# Designing a minibinder for a phage gp6-like head-tail connector protein

The target is a phage gp6-like head-tail connector protein from Aerococcaceae.

Target sequence: MNYLTPIINAKQIAESQRYGEQELPFIERLVLGAQALLYNAGAFIPDNPLCKVVVEMIVAHWLENRDSMNFDMKNVYNLPIAIRAQISSLQFFCELEKGDPS

Starting binder: MSRELRALIAVILAIIGAAGNAKKWLKVIKSQGQDVDEDDFEDIADDAEDILEDAESSDDNELDEDDVEDLAEKYKDSDVVKASIKVMRKSV

All structures and outcomes here are a model's predictions, plausible but untested by experiment.

## Step 1: Ile16Trp and Glu56Ile

Problem: Binder Ile16, in helix 1, grazes target Ala85, and binder Glu56, in helix 3, rests on target Ile81. Would Ile16Trp with Glu56Ile hurt how the binder sticks?

Solution: Yes, it's predicted to hurt badly, so the starting design remains the running best. The model cannot place the variant reliably. Tryptophan may be too bulky here, but either swap could be responsible.

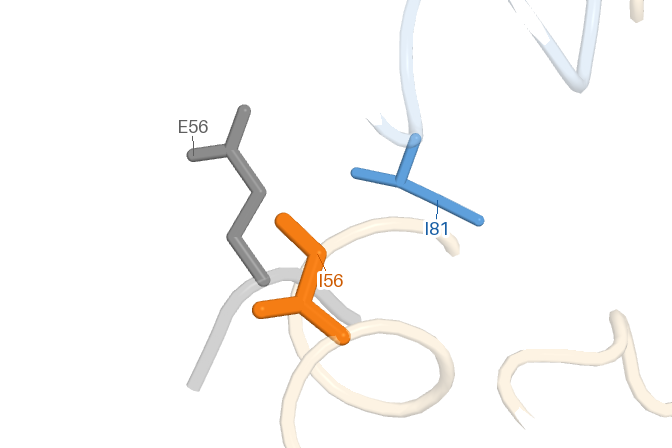
Glu56Ile near target Ile81, with the old side chain gray, the new one orange and target residues blue. Dashes in these pictures mark polar contacts in a single prediction; some don't hold up in repeat predictions, and the text doesn't count them.

## Step 2: Ala10Leu and Val11Met

Problem: In binder helix 1, Ala10 makes a backbone hydrogen bond to target Ser89 and touches Phe92 and Phe93, while Val11 meets target Phe93. Is the Ala10Leu, Val11Met variant likely to gain or lose affinity?

Solution: It is likely to lose affinity and is dropped. No dependable bound arrangement emerges. Larger side chains may push the helix away from the target.

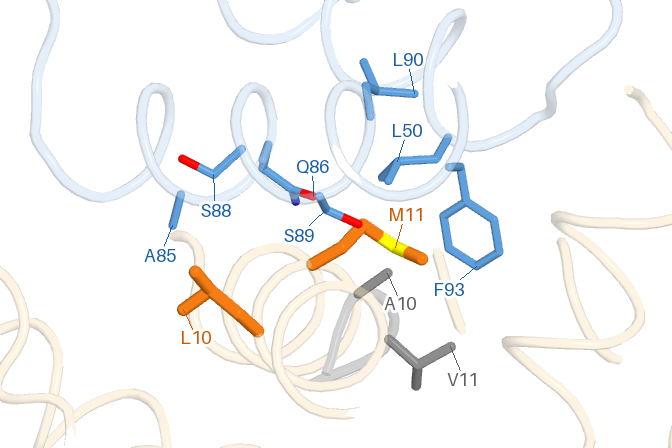
Ala10Leu and Val11Met, overlaid on the earlier pose, near target Ser89 and Phe93.

## Step 3: Arg3Leu

Problem: Binder Arg3, early in helix 1, lies against target Leu96. Arg3Leu: keep or toss, binding-wise?

Solution: Keep; predicted binding improves, making this the running best. Leu3 reaches target Phe92 and Pro101 as well as Leu96, a greasy patch that probably suits leucine better than a charge. Binder Arg6 gains contacts with target Phe92, Glu95 and Ser102, while binder Ile9 and Leu13 lose some packing.

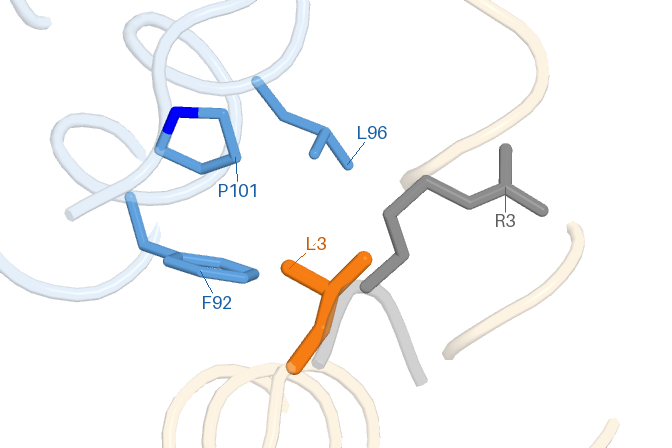
Arg3Leu with target Phe92, Leu96 and Pro101.

## Step 4: Val11Ala and Glu62Lys

Problem: Binder Val11 touches target Phe93, and binder Glu62, in a loop, forms a salt bridge with target Arg84. Claim: the Val11Ala, Glu62Lys variant and the running best bind about equally. True or false?

Solution: False; the variant is predicted to bind far worse and is discarded. Ala11 loses steady contact, and Lys62 only skims target Ile81 and Arg84. Lost packing and a positive charge beside arginine could both contribute.

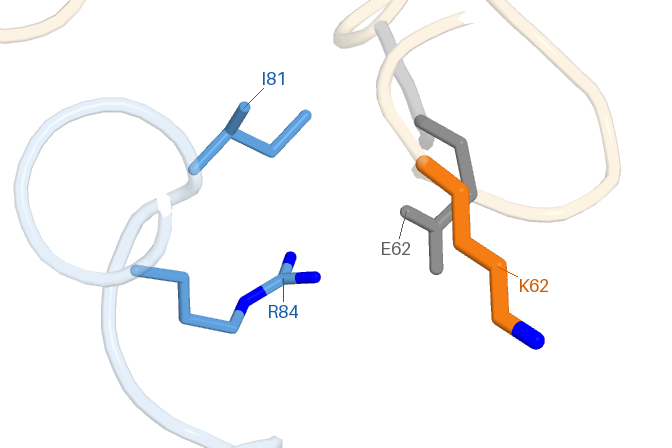
Glu62Lys with target Ile81 and Arg84.

## Step 5: Ala10Val and Ala55Leu

Problem: Binder Ala10 nestles against target Ser89, Phe92 and Phe93, and binder Ala55, in helix 3, touches target Ile81. Would Ala10Val with Ala55Leu make the binder better?

Solution: Probably not; it looks far worse and is dropped. Its position on the target is uncertain. Either alanine may occupy a space too tight for a branched side chain.

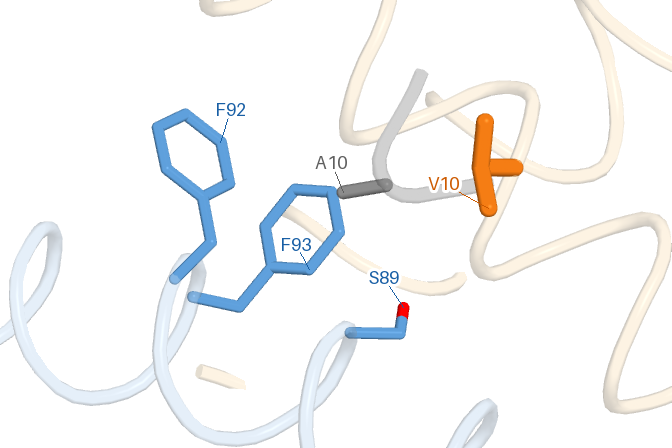
Ala10Val, overlaid on the earlier pose, near target Ser89, Phe92 and Phe93.

## Step 6: Lys24Arg

Problem: Binder Lys24, in helix 2, lies on target Val53 and forms a salt bridge with target Glu56. Can you tell whether Lys24Arg damages the interface?

Solution: No damage is expected; binding likely holds, and the running best stays. Arginine keeps both contacts, suggesting that either long, positive side chain serves.

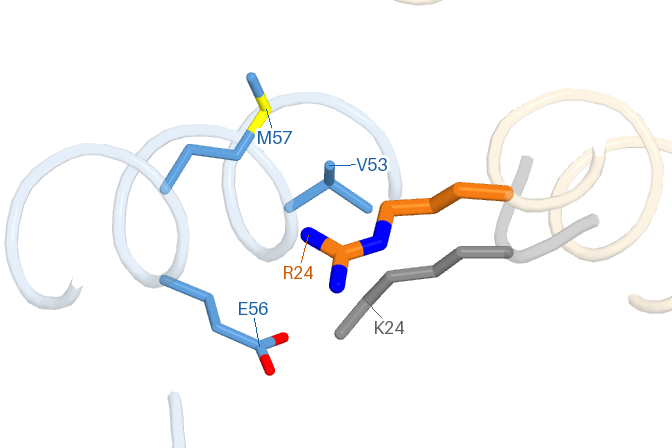
Lys24Arg with target Val53, Glu56 and Met57.

## Step 7: Arg6Trp

Problem: Binder Arg6, in helix 1, touches target Phe92 and Ser102, pairs with Glu95's charge, and hydrogen-bonds to the backbone of Pro101 and Ser102. Would Arg6Trp weaken binding?

Solution: Yes, it's predicted to, so arginine stays. Trp6 retains only the Phe92 contact. Its ring apparently cannot make up for the salt bridge and hydrogen bonds.

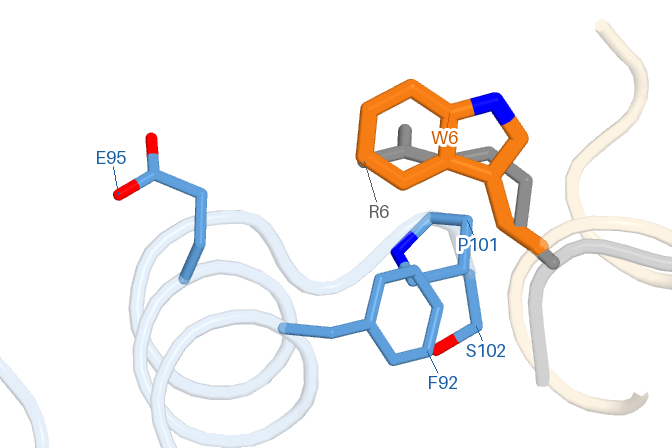
Arg6Trp with target Phe92, Glu95, Pro101 and Ser102.

## Step 8: Leu13Lys and Met88Phe

Problem: Binder Leu13, in helix 1, touches target Ala85, and binder Met88, in helix 5, meets target Asn48, Leu50 and Phe93. Assess whether Leu13Lys with Met88Phe gains or loses affinity.

Solution: Likely neither; affinity probably holds, and neither swap is adopted. Lys13 keeps Ala85 and hydrogen-bonds to target Ser88. Phe88 contacts target Leu50, Leu90 and Phe93, with a backbone hydrogen bond to Asn48. Binder Arg6 loses its salt bridge, perhaps offsetting these additions.

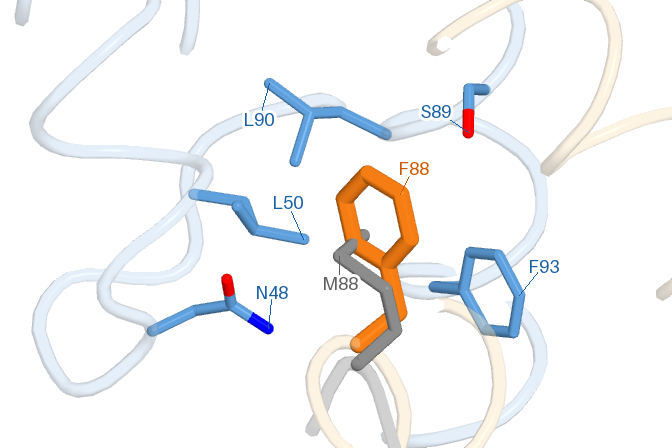
Met88Phe with target Asn48, Leu50, Leu90 and Phe93.

## Step 9: Arg6Val and Asn61Thr

Problem: Binder Arg6 engages target Phe92, Glu95, Pro101 and Ser102. Binder Asn61, in a loop, touches target Ile81 and makes a backbone hydrogen bond to Arg84. Arg6Val with Asn61Thr: keep or toss?

Solution: Toss; predicted binding worsens. Val6 touches target Phe92 and Leu96 but makes no polar contacts, while Thr61 keeps its hydrogen bond and leaves Ile81. Losing arginine's polar contacts is a plausible cause, as with tryptophan, though Asn61Thr may contribute.

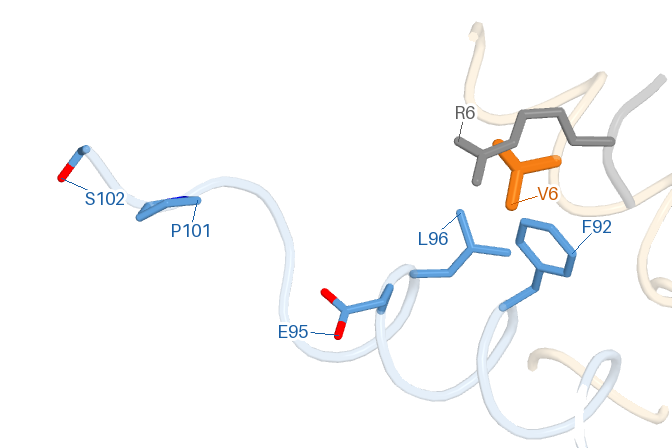
Arg6Val with target Phe92, Glu95, Leu96 and Ser102.

## Step 10: Trp25Leu

Problem: Binder Trp25, in helix 2, leans on target Leu50. True or false: the Trp25Leu variant binds about as well as the running best?

Solution: True, about equally in the prediction, so the running best stands. Leu25 only brushes Leu50, suggesting that the large ring's contact adds little.

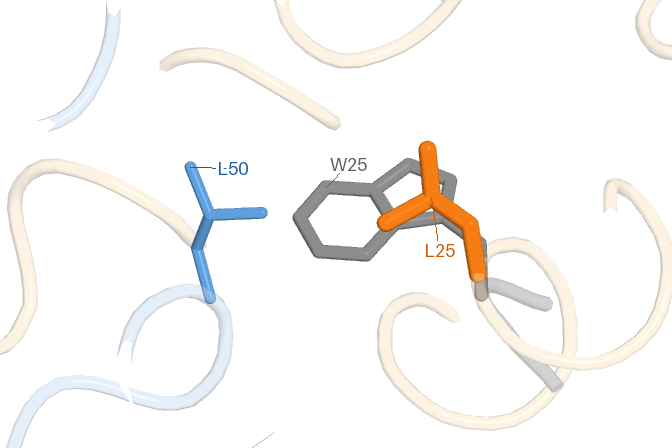
Trp25Leu with target Leu50.

## Step 11: Ala7Leu

Problem: Binder Ala7, in helix 1, faces target Phe92 and Phe93. Would Ala7Leu improve the binder?

Solution: Probably not; predicted binding looks unchanged, and the swap is set aside. Leu7 touches both rings, but binder Leu3 loses target Phe92 and Leu96, and binder Arg6 loses a hydrogen bond. Leucine seems to fit at its neighbors' expense.

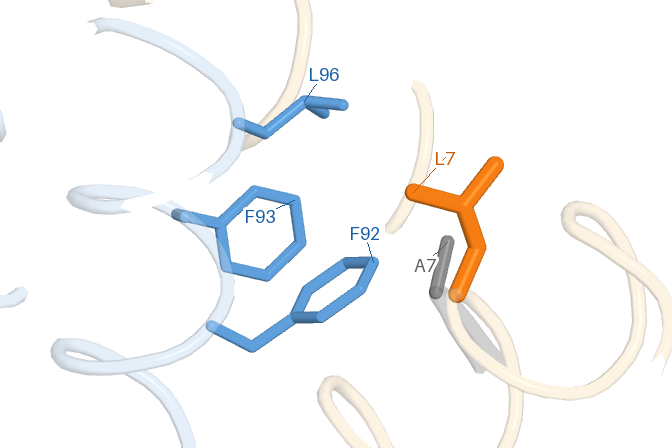
Ala7Leu with target Phe92, Phe93 and Leu96.

## Step 12: Trp25Phe and Val28Trp

Problem: In binder helix 2, Trp25 touches target Leu50 and Val28 touches target Pro49. Do Trp25Phe and Val28Trp damage the interface?

Solution: Yes, binding likely suffers, and both are dropped. Phe25 has no lasting contact, and Trp28 still reaches only Pro49. Since leucine is tolerated at 25, bulk at 28 is the likelier culprit, though it is not tested alone.

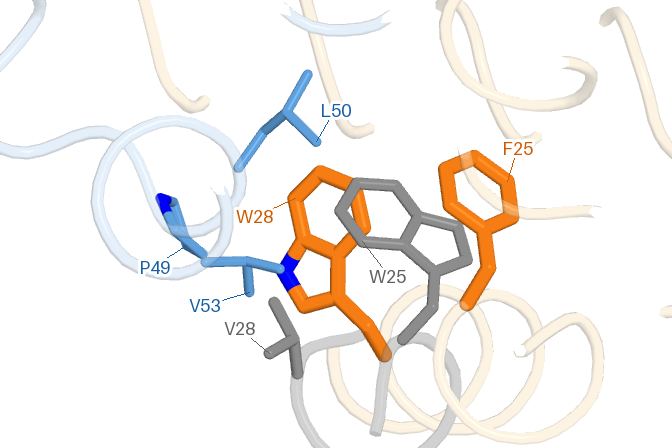
Val28Trp and Trp25Phe with target Pro49, Leu50 and Val53.

## Step 13: Ala10Ile and Leu52Gly

Problem: Binder Ala10 sits against target Ser89, Phe92 and Phe93, and binder Leu52, in helix 3, covers target Ile81 and Ala82. Would Ala10Ile with Leu52Gly hurt binding?

Solution: Yes, it's predicted to hurt severely, so both are rejected. The model finds no convincing complex. Isoleucine may crowd position 10, while glycine removes a packing side chain and can destabilize a helix.

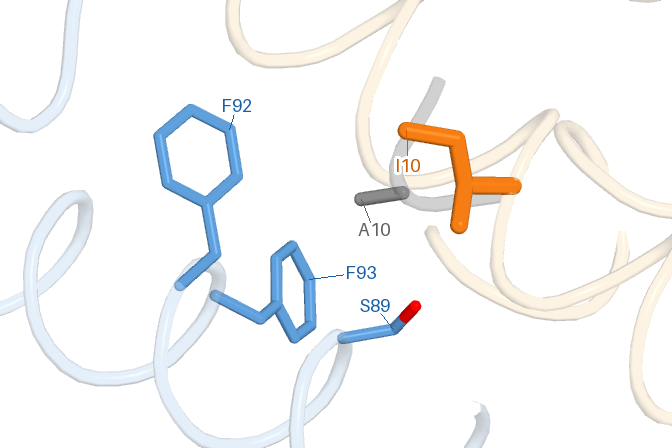
Ala10Ile with target Ser89, Phe92 and Phe93.

## Step 14: Arg89Lys

Problem: Binder Arg89, in helix 5, lies along target Phe93 and Leu96. Is the Arg89Lys variant likely to gain or lose affinity?

Solution: Likely neither, and the running best is unchanged. Lysine touches the same residues, probably through its hydrocarbon stem, as arginine does.

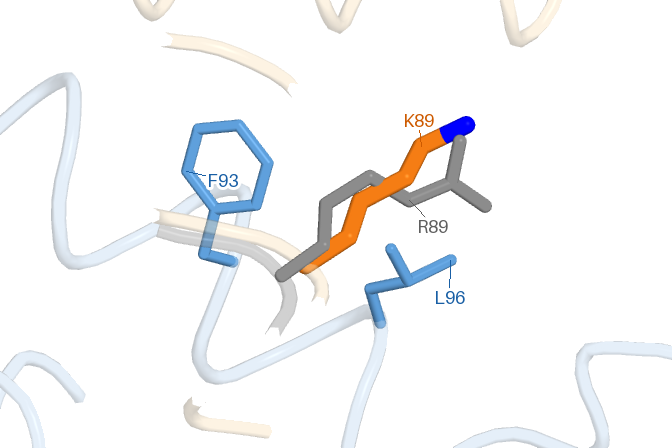
Arg89Lys with target Phe93 and Leu96.

## Step 15: Ala7Trp and Gln32Tyr

Problem: Binder Ala7 contacts target Phe92 and Phe93, and binder Gln32, in helix 2, contacts target Pro49. Ala7Trp with Gln32Tyr: keep or toss?

Solution: Toss; binding is expected to worsen. Tyr32 stays on Pro49, but Trp7 trades target Phe92 for Leu96, and binder Leu3, Arg6 and Ala10 each lose contact with part of the target. Tryptophan may shift helix 1, although the two swaps cannot be separated.

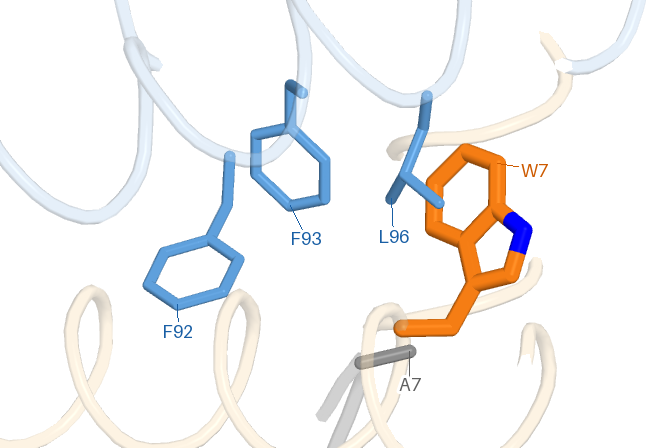
Ala7Trp with target Phe92, Phe93 and Leu96.

## Step 16: Ala10Ser and Val92Glu

Problem: Binder Ala10 meets target Ser89, Phe92 and Phe93, while the binder's terminal Val92 grazes target Glu97. Claim: Ala10Ser with Val92Glu leaves binding about equal. True or false?

Solution: True, according to the model, and neither is carried forward. Ser10 preserves alanine's contacts, including the backbone hydrogen bond, and Glu92 makes no consistent contact. Small size seems to matter more than greasiness at 10.

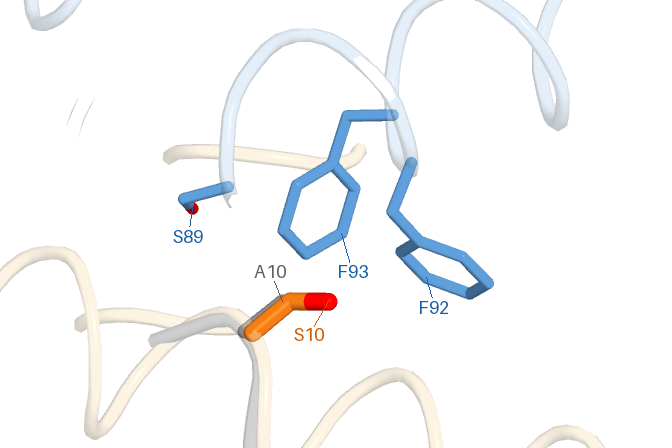
Ala10Ser with target Ser89, Phe92 and Phe93.

## Step 17: Met1Ser and Ala7Met

Problem: Binder Met1, at the chain's start, has no regular target contact, and binder Ala7 touches target Phe92 and Phe93. Would Met1Ser with Ala7Met make the binder better?

Solution: Probably, yes; this becomes the running best. Ser1 also stays clear of the target, while Met7 lies on both rings and binder Ala10 loses its packing against target Ser89. Flexible methionine may fit the rings better than leucine or tryptophan, but the contacts do not explain the gain, and Met1Ser may share the credit.

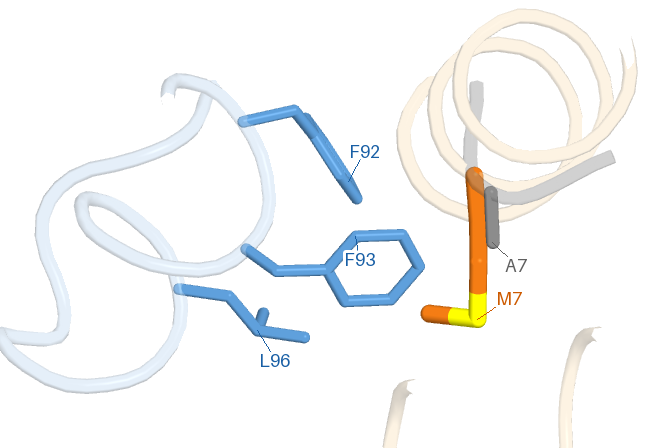
Ala7Met with target Phe92, Phe93 and Leu96.

## Step 18: Ala18Ser and Arg89Leu

Problem: Binder Ala18, in helix 1, skims target Gln86, and binder Arg89 now only brushes target Phe93 and Leu96. Can you tell whether Ala18Ser with Arg89Leu damages the interface?

Solution: The pair likely benefits binding and joins the running best. Ser18 hydrogen-bonds to Gln86 and Leu89 settles on Phe93, though binder Glu56 leaves target Ile81. A hydroxyl beside an amide and a nonpolar side chain beside a ring could each help.

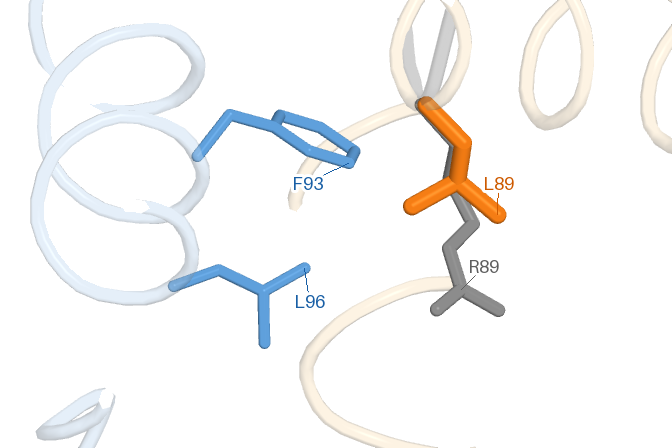
Arg89Leu with target Phe93 and Leu96.

## Step 19: Lys30Arg and Met88Phe

Problem: Binder Lys30, in helix 2, makes no sustained target contact, and binder Met88 touches target Asn48, Leu50 and Phe93. Would Lys30Arg with Met88Phe hurt binding?

Solution: Yes, it's predicted to hurt, so both are dropped. Arg30 remains out of contact, Phe88 loses Asn48, and binder Val87, Leu89 and Ser91 lose packing. The ring may displace helix 5. It is tolerated in step 8, however, so any cost probably depends on the surrounding sequence.

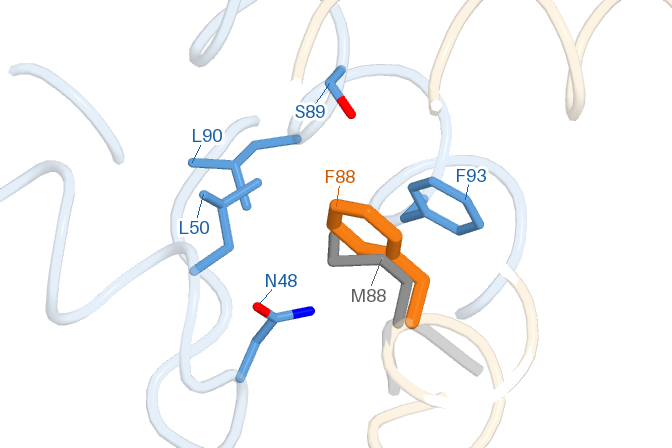
Met88Phe with target Asn48, Leu50, Leu90 and Phe93.

## The resulting design

The overall best comes from step 18 and carries Met1Ser, Arg3Leu, Ala7Met, Ala18Ser and Arg89Leu. It is predicted to bind far better than the start, with a confidently modelled interface.

Final binder: SSLELRMLIAVILAIIGSAGNAKKWLKVIKSQGQDVDEDDFEDIADDAEDILEDAESSDDNELDEDDVEDLAEKYKDSDVVKASIKVMLKSV

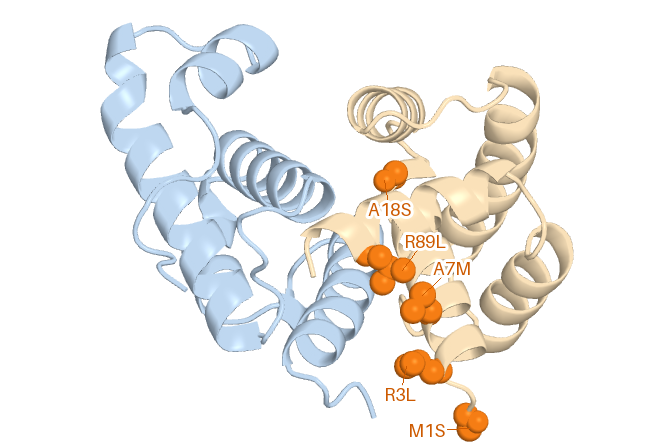
The final complex, with the target pale blue, the binder pale orange and changed side chains as orange spheres.

## What this target wants from a binder

The predictions favor nonpolar side chains around target Phe92 and Phe93, supplied by binder Leu3, Met7, Val11, Met88 and Leu89. Only Arg3Leu shows a gain on its own. Binder position 10 appears to need alanine or serine: every variant with something larger fares worse, though each carries a second swap.

Around that patch, the predictions favor matched polar partners: arginine at binder 6 near target Glu95 and Ser102, lysine or arginine at 24 opposite target Glu56 and, less certainly, glutamate at 62 opposite target Arg84 and serine at 18 beside target Gln86. Binder Leu52 and Ala55 cover target Ile81, and binder Val28 covers target Pro49.

The predictions argue against removing Arg6, placing a positive charge beside target Arg84, or putting glycine at binder 52. They also discourage bulk for its own sake, since every variant that introduces tryptophan, at binder 6, 7, 16 or 28, is expected to bind worse.